Substitutions in a nanobody against a DUF5615 protein

A histidine on the last strand of the target, a DUF5615 domain-containing protein from Acidobacteriota, met the starting nanobody in two ways: it lay against a tryptophan of CDR1, and its backbone hydrogen-bonded to that of CDR3. All structures and outcomes here were computed, and none came from an assay.

Target sequence: MRLLLDECVPKRLKQELLGHETKTVQDMGWAGITNGALLRLADGQFDALLTVDQGIEYQQNLSGLRIGVVVMRAPSNDVDDLRPLLPDVEQALAQVRPGEIAHV

Starting nanobody: QVQLVESGGGLVQAGDSLRLACAASGIDASRYWMGWFRQAPGKEREYIARISRNGRSTYYADSVKGRYTISRDNAKNTAYLQMNSLKPEDTANYYCAAQRIVISGLSEENVDYWGQGTQVTVSS

Folding the sequences together gives this model.
Amino acid sequence: MRLLLDECVPKRLKQELLGHETKTVQDMGWAGITNGALLRLADGQFDALLTVDQGIEYQQNLSGLRIGVVVMRAPSNDVDDLRPLLPDVEQALAQVRPGEIAHV
Amino acid sequence: QVQLVESGGGLVQAGDSLRLACAASGIDASRYWMGWFRQAPGKEREYIARISRNGRSTYYADSVKGRYTISRDNAKNTAYLQMNSLKPEDTANYYCAAQRIVISGLSEENVDYWGQGTQVTVSS
Repeated sequence: MRLLLDECVPKRLKQELLGHETKTVQDMGWAGITNGALLRLADGQFDALLTVDQGIEYQQNLSGLRIGVVVMRAPSNDVDDLRPLLPDVEQALAQVRPGEIAHV
Repeated sequence: QVQLVESGGGLVQAGDSLRLACAASGIDASRYWMGWFRQAPGKEREYIARISRNGRSTYYADSVKGRYTISRDNAKNTAYLQMNSLKPEDTANYYCAAQRIVISGLSEENVDYWGQGTQVTVSS
């Protein structure tokens, strides 16, 4: 699927998500924009956003969007803390529907 | 072999309290969101409460909000549901559930493990 990695997600995780067409917010030139603007830009171009921002559920109304969101809940944003969640991320990507938020 | 074993159910009077426990074995419960569902006779199963892995985030259905409290003790591999001010409408079979993934929208689709259930009966 077309997967977007949010700004705070370590770029090194791209190499561990090889079953997807994975881009970062930095690759797209979208660094520093708000979650609302990011979701609007990504909708239609990406199938899912992968993020560490646990507040996105409370900040954004996703109804009507085609993009799904997967939130990683790890002790830190360090790649070694995020890597163990990747099997659950893959399951969430397979199950999340348009406009839904999954937490892993 | 993974098991979730509920306990603490029984027959009580309206206005009473009960505390349900869900003891997990075969998994490390601290890696799971823990939840409680209930099913009254002739009704669909209702998702009533869930608690995040570290215990800091909770959710409650409107039907139980303010009366029920979900908690967990990861050292004991156990989740709890404190039920206060019980009403006859709370009569149901109560199920513990464990989920590695929680999706917005209240759904059973992502439950990895279910308990066998414990009956709570509230008489008037």

Numbering runs sequentially along each chain rather than by an antibody scheme, and every substitution is in the binder.

The first trial combined S57K, I101L and S104R. Binder S57 in CDR2 had grazed target R73. In CDR3, I101 had rested against target D88, Q91, A92 and V104, and S104 had paired with the backbone of target I101. The variant probably bound worse, as modelled. It could not be placed reliably, so no contacts explained the loss.

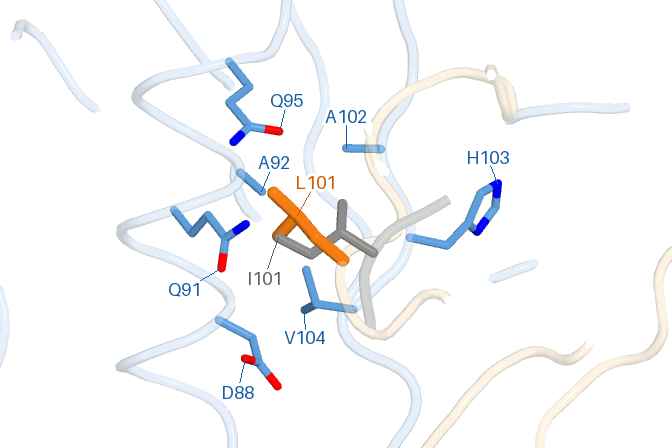
I101L, overlaid on the earlier pose near target D88, Q91, A92 and V104, with the old side chain gray, the new one orange and target residues blue. Throughout, dashed lines are the polar contacts of just the one model drawn; the text goes by what most predictions agree on, which may be fewer bonds.

The second trial made S104E and L106R in CDR3, where L106 had no lasting contact. According to the prediction, the pair made the binder far better at holding the target, and both were kept. E104 preserved the backbone pairing and hydrogen-bonded to target H103, despite the like charge of target E57 nearby. R106 lay against target R97, formed a salt bridge with target E100 and bonded to the backbone of target Q95. The long, charged arginine plausibly turned an idle position into an anchor.

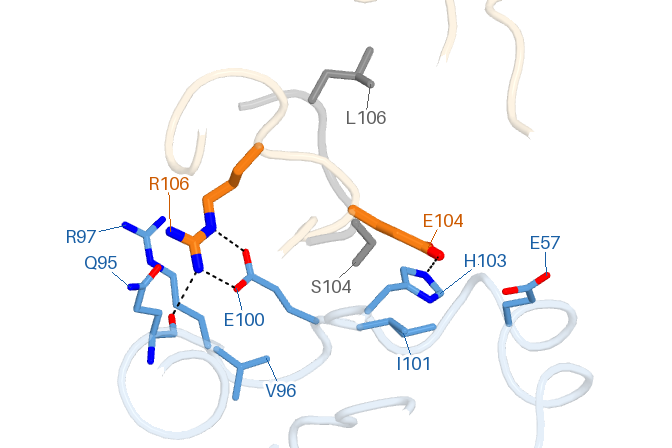
S104E and L106R near target E57, Q95, E100 and H103.

The third trial paired R106N with I103V, in a CDR3 residue that had touched target Q95, E100 and A102. Predicted affinity turned out lower. Valine no longer reached target Q95 and asparagine held nothing steadily, suggesting that the shorter side chains lacked reach.

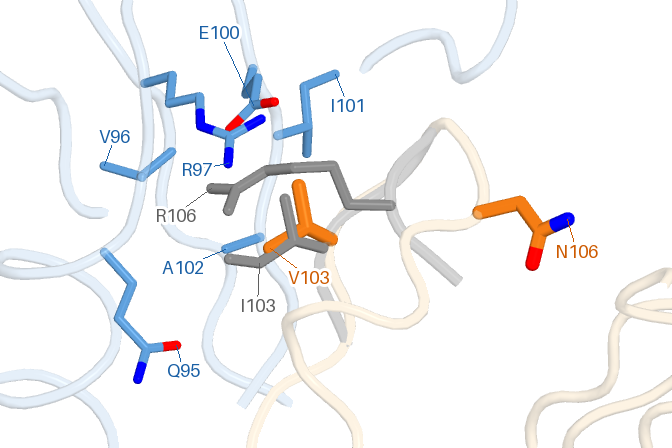
I103V and R106N near target Q95, R97, E100 and A102.

The fourth trial made W33Y, E104S and R106I, changing the tryptophan against target R73 and H103 along with both newly adopted residues. By the model's reckoning, the variant was a far weaker binder than the best design so far. No dependable pose emerged, although removing the arginine anchor was a possible cause.

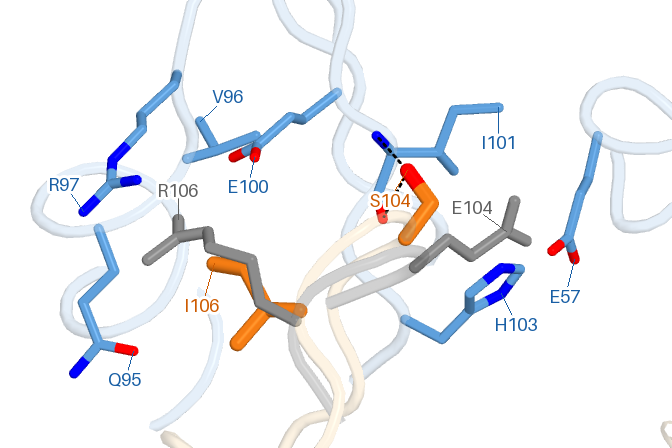
E104S and R106I near target E57, E100 and H103.

In the fifth trial, S57I replaced a serine now hydrogen-bonded to target R73, while I101S and I103K replaced the isoleucines against target A92 and A102, respectively. The variant was predicted to bind much worse. Its placement was uncertain, but polar side chains may have suited those small nonpolar residues poorly.

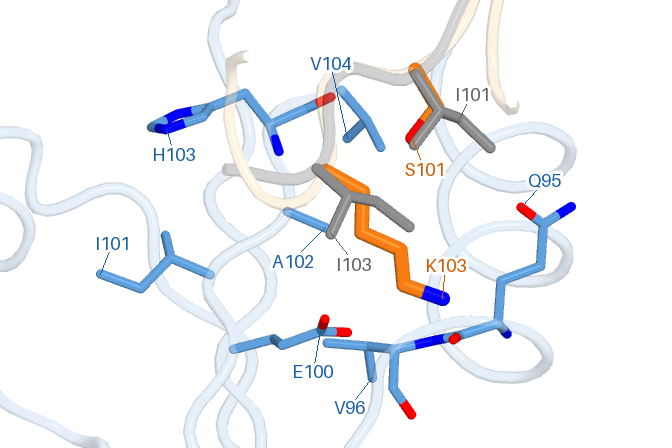
I101S and I103K, overlaid on the earlier pose near target Q95, A102 and V104.

The sixth trial combined I101M with R100G, at a CDR3 arginine salt-bridged to target D88. The prediction made this binder worse at holding the target. Glycine only brushed the surface, and methionine exchanged target V104 for Q95. Lost packing or a looser loop could have been responsible.

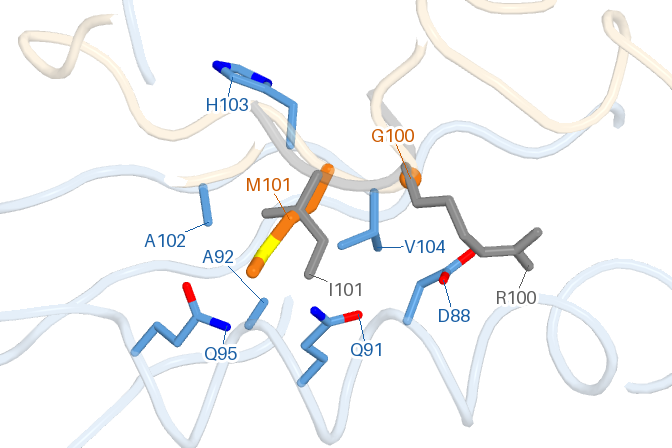
I101M and R100G near target D88, Q91, Q95 and V104.

The seventh trial made R56G, I101Y and N110T. Binder R56 had no stable partner, I101 had touched target Q91, A92 and V104, and N110 had hydrogen-bonded to target Q95. Computed affinity turned out much higher, and all three were carried forward. Tyrosine touched the same residues as isoleucine, and neither G56 nor T110 engaged the target, so the contacts left the gain unexplained.

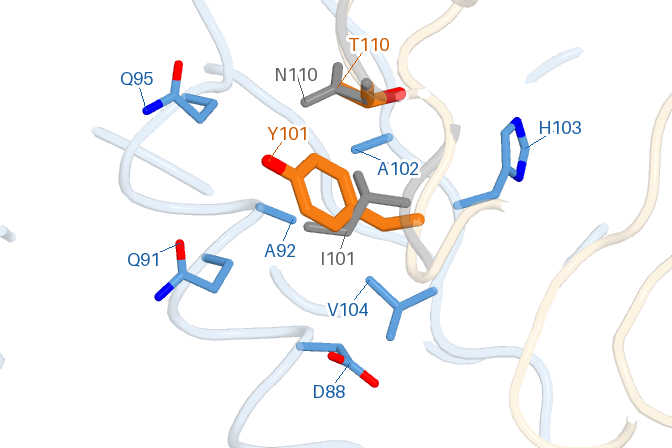
I101Y and N110T near target Q91, A92, Q95 and V104.

The eighth trial made R50N, R53Q and R100P. Binder R50 had skimmed target H103, while R53 in CDR2 and R100 had both formed salt bridges with target D88. The model rated the variant a weaker binder than the best design so far. Little contact remained at these positions, and leaving the aspartate without either partner was a likely cost.

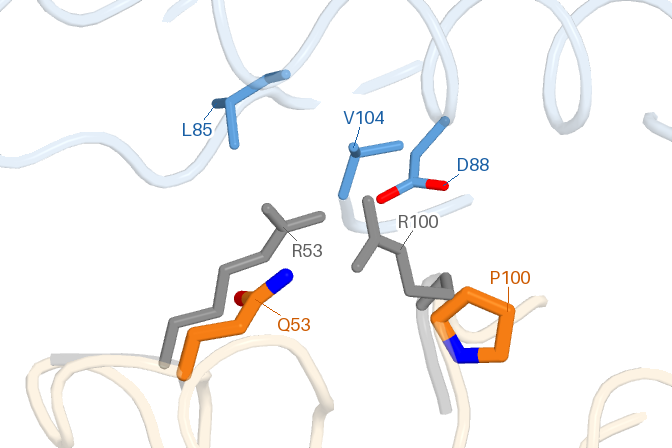
R53Q and R100P near target L85, D88 and V104.

The ninth trial made Y101P and R106K, at the residues facing target A92 and E100, respectively. The variant was expected to bind far worse. No reliable complex was found. Proline may have distorted CDR3, though its effect could not be separated from that of lysine.

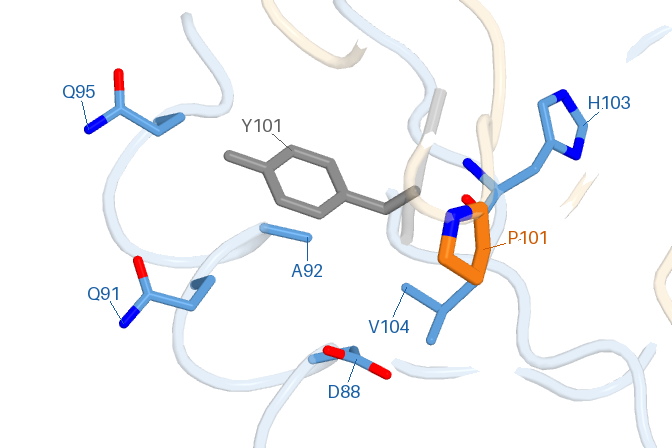
Y101P, overlaid on the earlier pose near target Q91, A92 and V104.

The tenth trial combined N54L, R100K and E104K. Binder N54 had grazed target A74 and P75, while R100 and E104 had bonded to target D88 and H103, respectively. Modelled affinity came out lower. Leucine settled against target P75 and K104 paired with target E57, but these gains apparently did not repay the lost bonds to target D88 and H103.

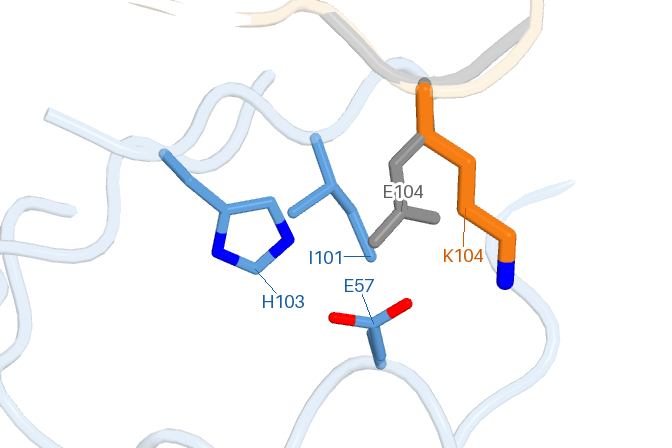
E104K near target E57, I101 and H103.

The eleventh trial made R53K, R100S and Y101I, changing both partners of target D88 and the adjacent tyrosine. According to the prediction, the binder held the target about as well as before, and the substitutions were not adopted. K53 kept a salt bridge to target D88, S100 hydrogen-bonded to target Q91, and isoleucine covered the tyrosine's patch. One positive partner for the aspartate seemed sufficient here.

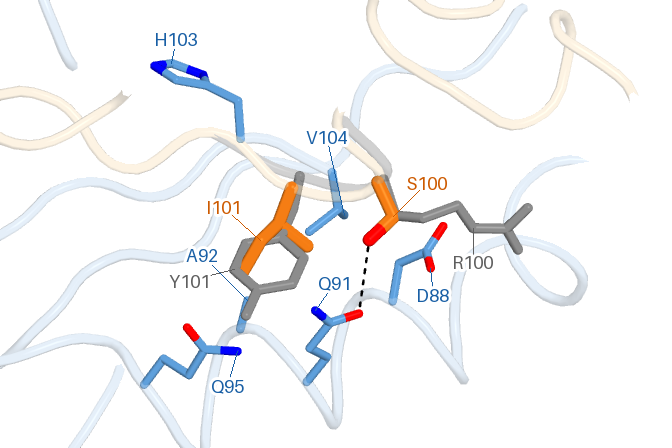
Y101I and R100S near target D88, Q91, A92 and V104.

The twelfth trial made E104I and R106I, at the residues bonded to target H103 and E100, respectively. Predicted affinity turned out far lower. The backbone pairing survived, but both side-chain bonds vanished, suggesting that nonpolar packing could not replace them.

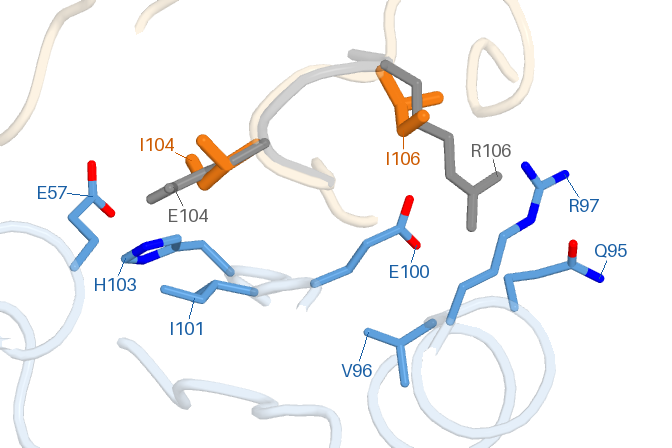
E104I and R106I near target E57, E100, I101 and H103.

The thirteenth trial combined R53L, S57D and R106Q. The arginines had paired with target D88 and E100, and the serine had hydrogen-bonded to target Q54 and R73. By the model's reckoning, this was a much weaker binder. The pose shifted and L53 lost contact. D57 formed a salt bridge with target R73 and Q106 still hydrogen-bonded to target Q95 and E100, apparently too little to offset two lost charge pairs.

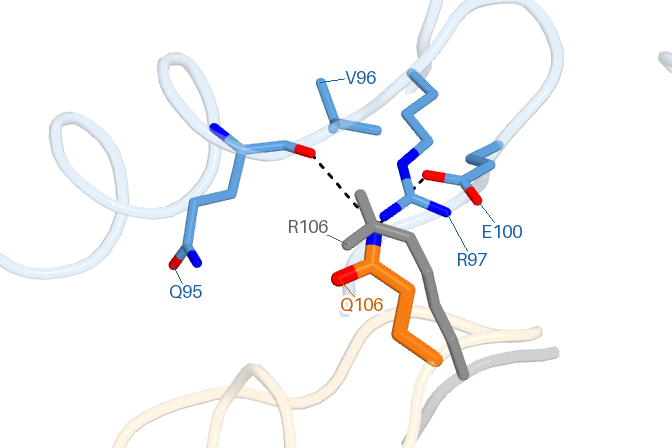
R106Q near target Q95, R97 and E100.

The fourteenth trial made Y101H, I103F and E109D. The first two positions had lain along the target helix bearing Q91 and Q95, and binder E109 had brushed target R97. The variant probably bound far worse, as computed. Histidine added a hydrogen bond to target Q91, phenylalanine reached target V96, and D109 had no steady partner. These contacts did not account for the decline.

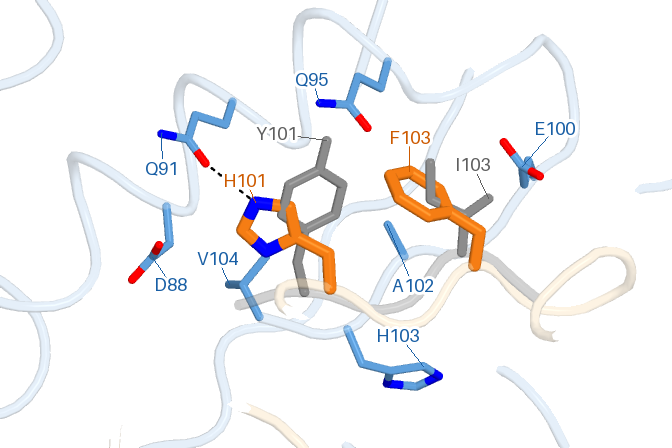
Y101H and I103F near target Q91, Q95, E100 and A102.

The fifteenth trial combined N54D, S57G and S107P. Binder N54 had lightly touched target A74 and P75, S57 had bonded to target Q54 and R73, and S107 had no lasting contact. The prediction made this binder better at holding the target, and all three were kept. D54 formed a salt bridge with target R73, which G57 only grazed and binder S52 now hydrogen-bonded. Binder R53 left target D88 for the backbone of target R73 and V104. This regrouping of CDR2 plausibly supplied the gain.

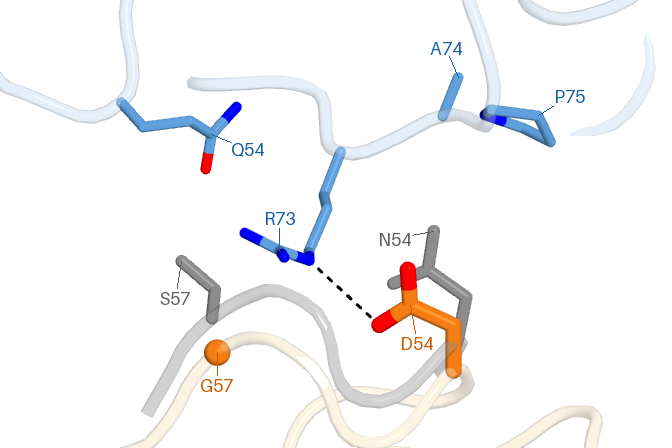
S57G and N54D near target Q54, R73, A74 and P75.

The sixteenth trial made W33E and D54Y, replacing the ring against target R73, H103 and V104 and the new partner of target R73. Computed affinity turned out much lower. Glutamate scarcely reached those residues, and tyrosine lay against target R73, A74 and P75 without a charge to pair. The lost aromatic surface and broken CDR2 bonds probably mattered.

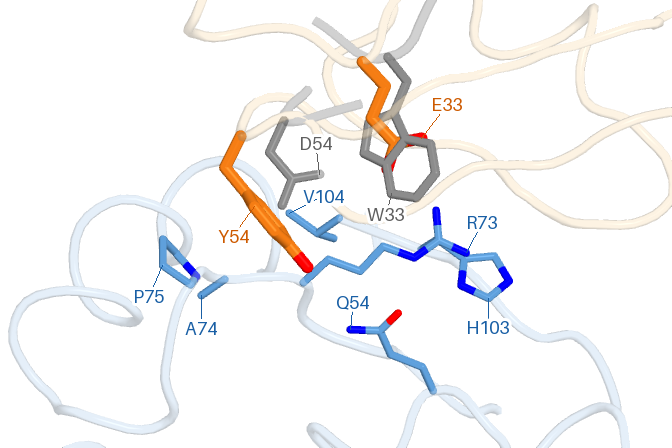
W33E and D54Y near target R73, P75, H103 and V104.

The seventeenth trial made I103R and E104M. The isoleucine had touched target Q95 and E100, and the glutamate had bonded to target H103. The model judged the variant far weaker than the best design so far. R103 gained a salt bridge with target E100 but approached the positive target R97, while binder R106 lost several contacts and methionine offered the histidine no hydrogen bond. The two binder arginines may have competed for one site.

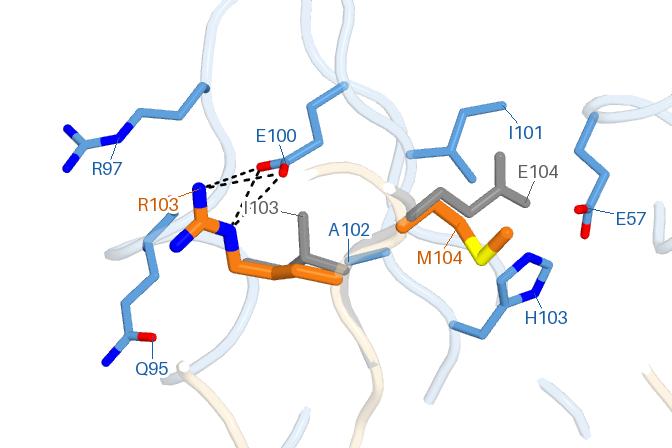
E104M and I103R near target R97, E100 and H103.

The eighteenth trial combined W33Y, Y101I and E104S, at residues gathered around target H103 and V104. The variant was predicted to bind about equally and was not adopted. Y33 retained packing against both, isoleucine again covered the tyrosine's patch, and S104 hydrogen-bonded to target E57 and H103. Each replacement appeared able to do its predecessor's job.

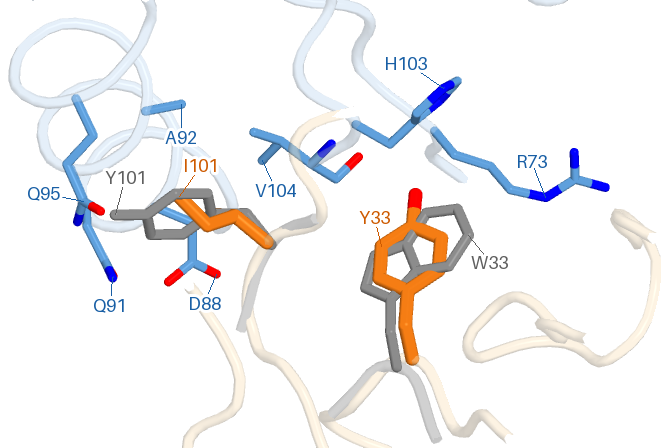
Y101I and W33Y near target R73, A92, H103 and V104.

The best design overall came from the fifteenth trial and was predicted to bind far better than the start, with a confidently modelled interface. It carried N54D, R56G, S57G, I101Y, S104E, L106R, S107P and N110T.

Final nanobody: QVQLVESGGGLVQAGDSLRLACAASGIDASRYWMGWFRQAPGKEREYIARISRDGGGTYYADSVKGRYTISRDNAKNTAYLQMNSLKPEDTANYYCAAQRYVIEGRPEETVDYWGQGTQVTVSS

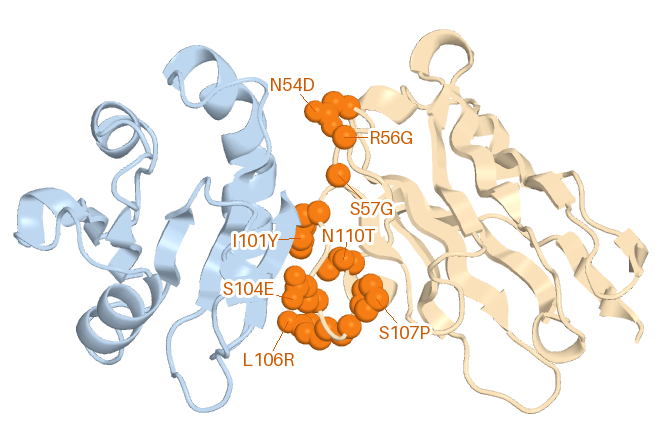
The final complex, with the target pale blue, the binder pale orange and side chains that differ from the start as orange spheres.

The predictions favored a CDR3 whose backbone, at binder positions 102 and 104, paired with target H103 and I101. Around that pairing they favored tyrosine or isoleucine at binder 101, isoleucine at 103, glutamate or serine at 104 to hydrogen-bond with the target histidine, and arginine at 106 to reach target Q95 and E100. They also favored an aromatic ring at binder 33, aspartate at 54 opposite target R73, and at least one positive side chain, at binder 53 or 100, for target D88.

Variants fared worse when they replaced binder R106 or I103, put proline or serine at 101, put lysine or a nonpolar residue at 104, or put an acid at 33. Because substitutions always came in groups, each of these preferences remained an inference.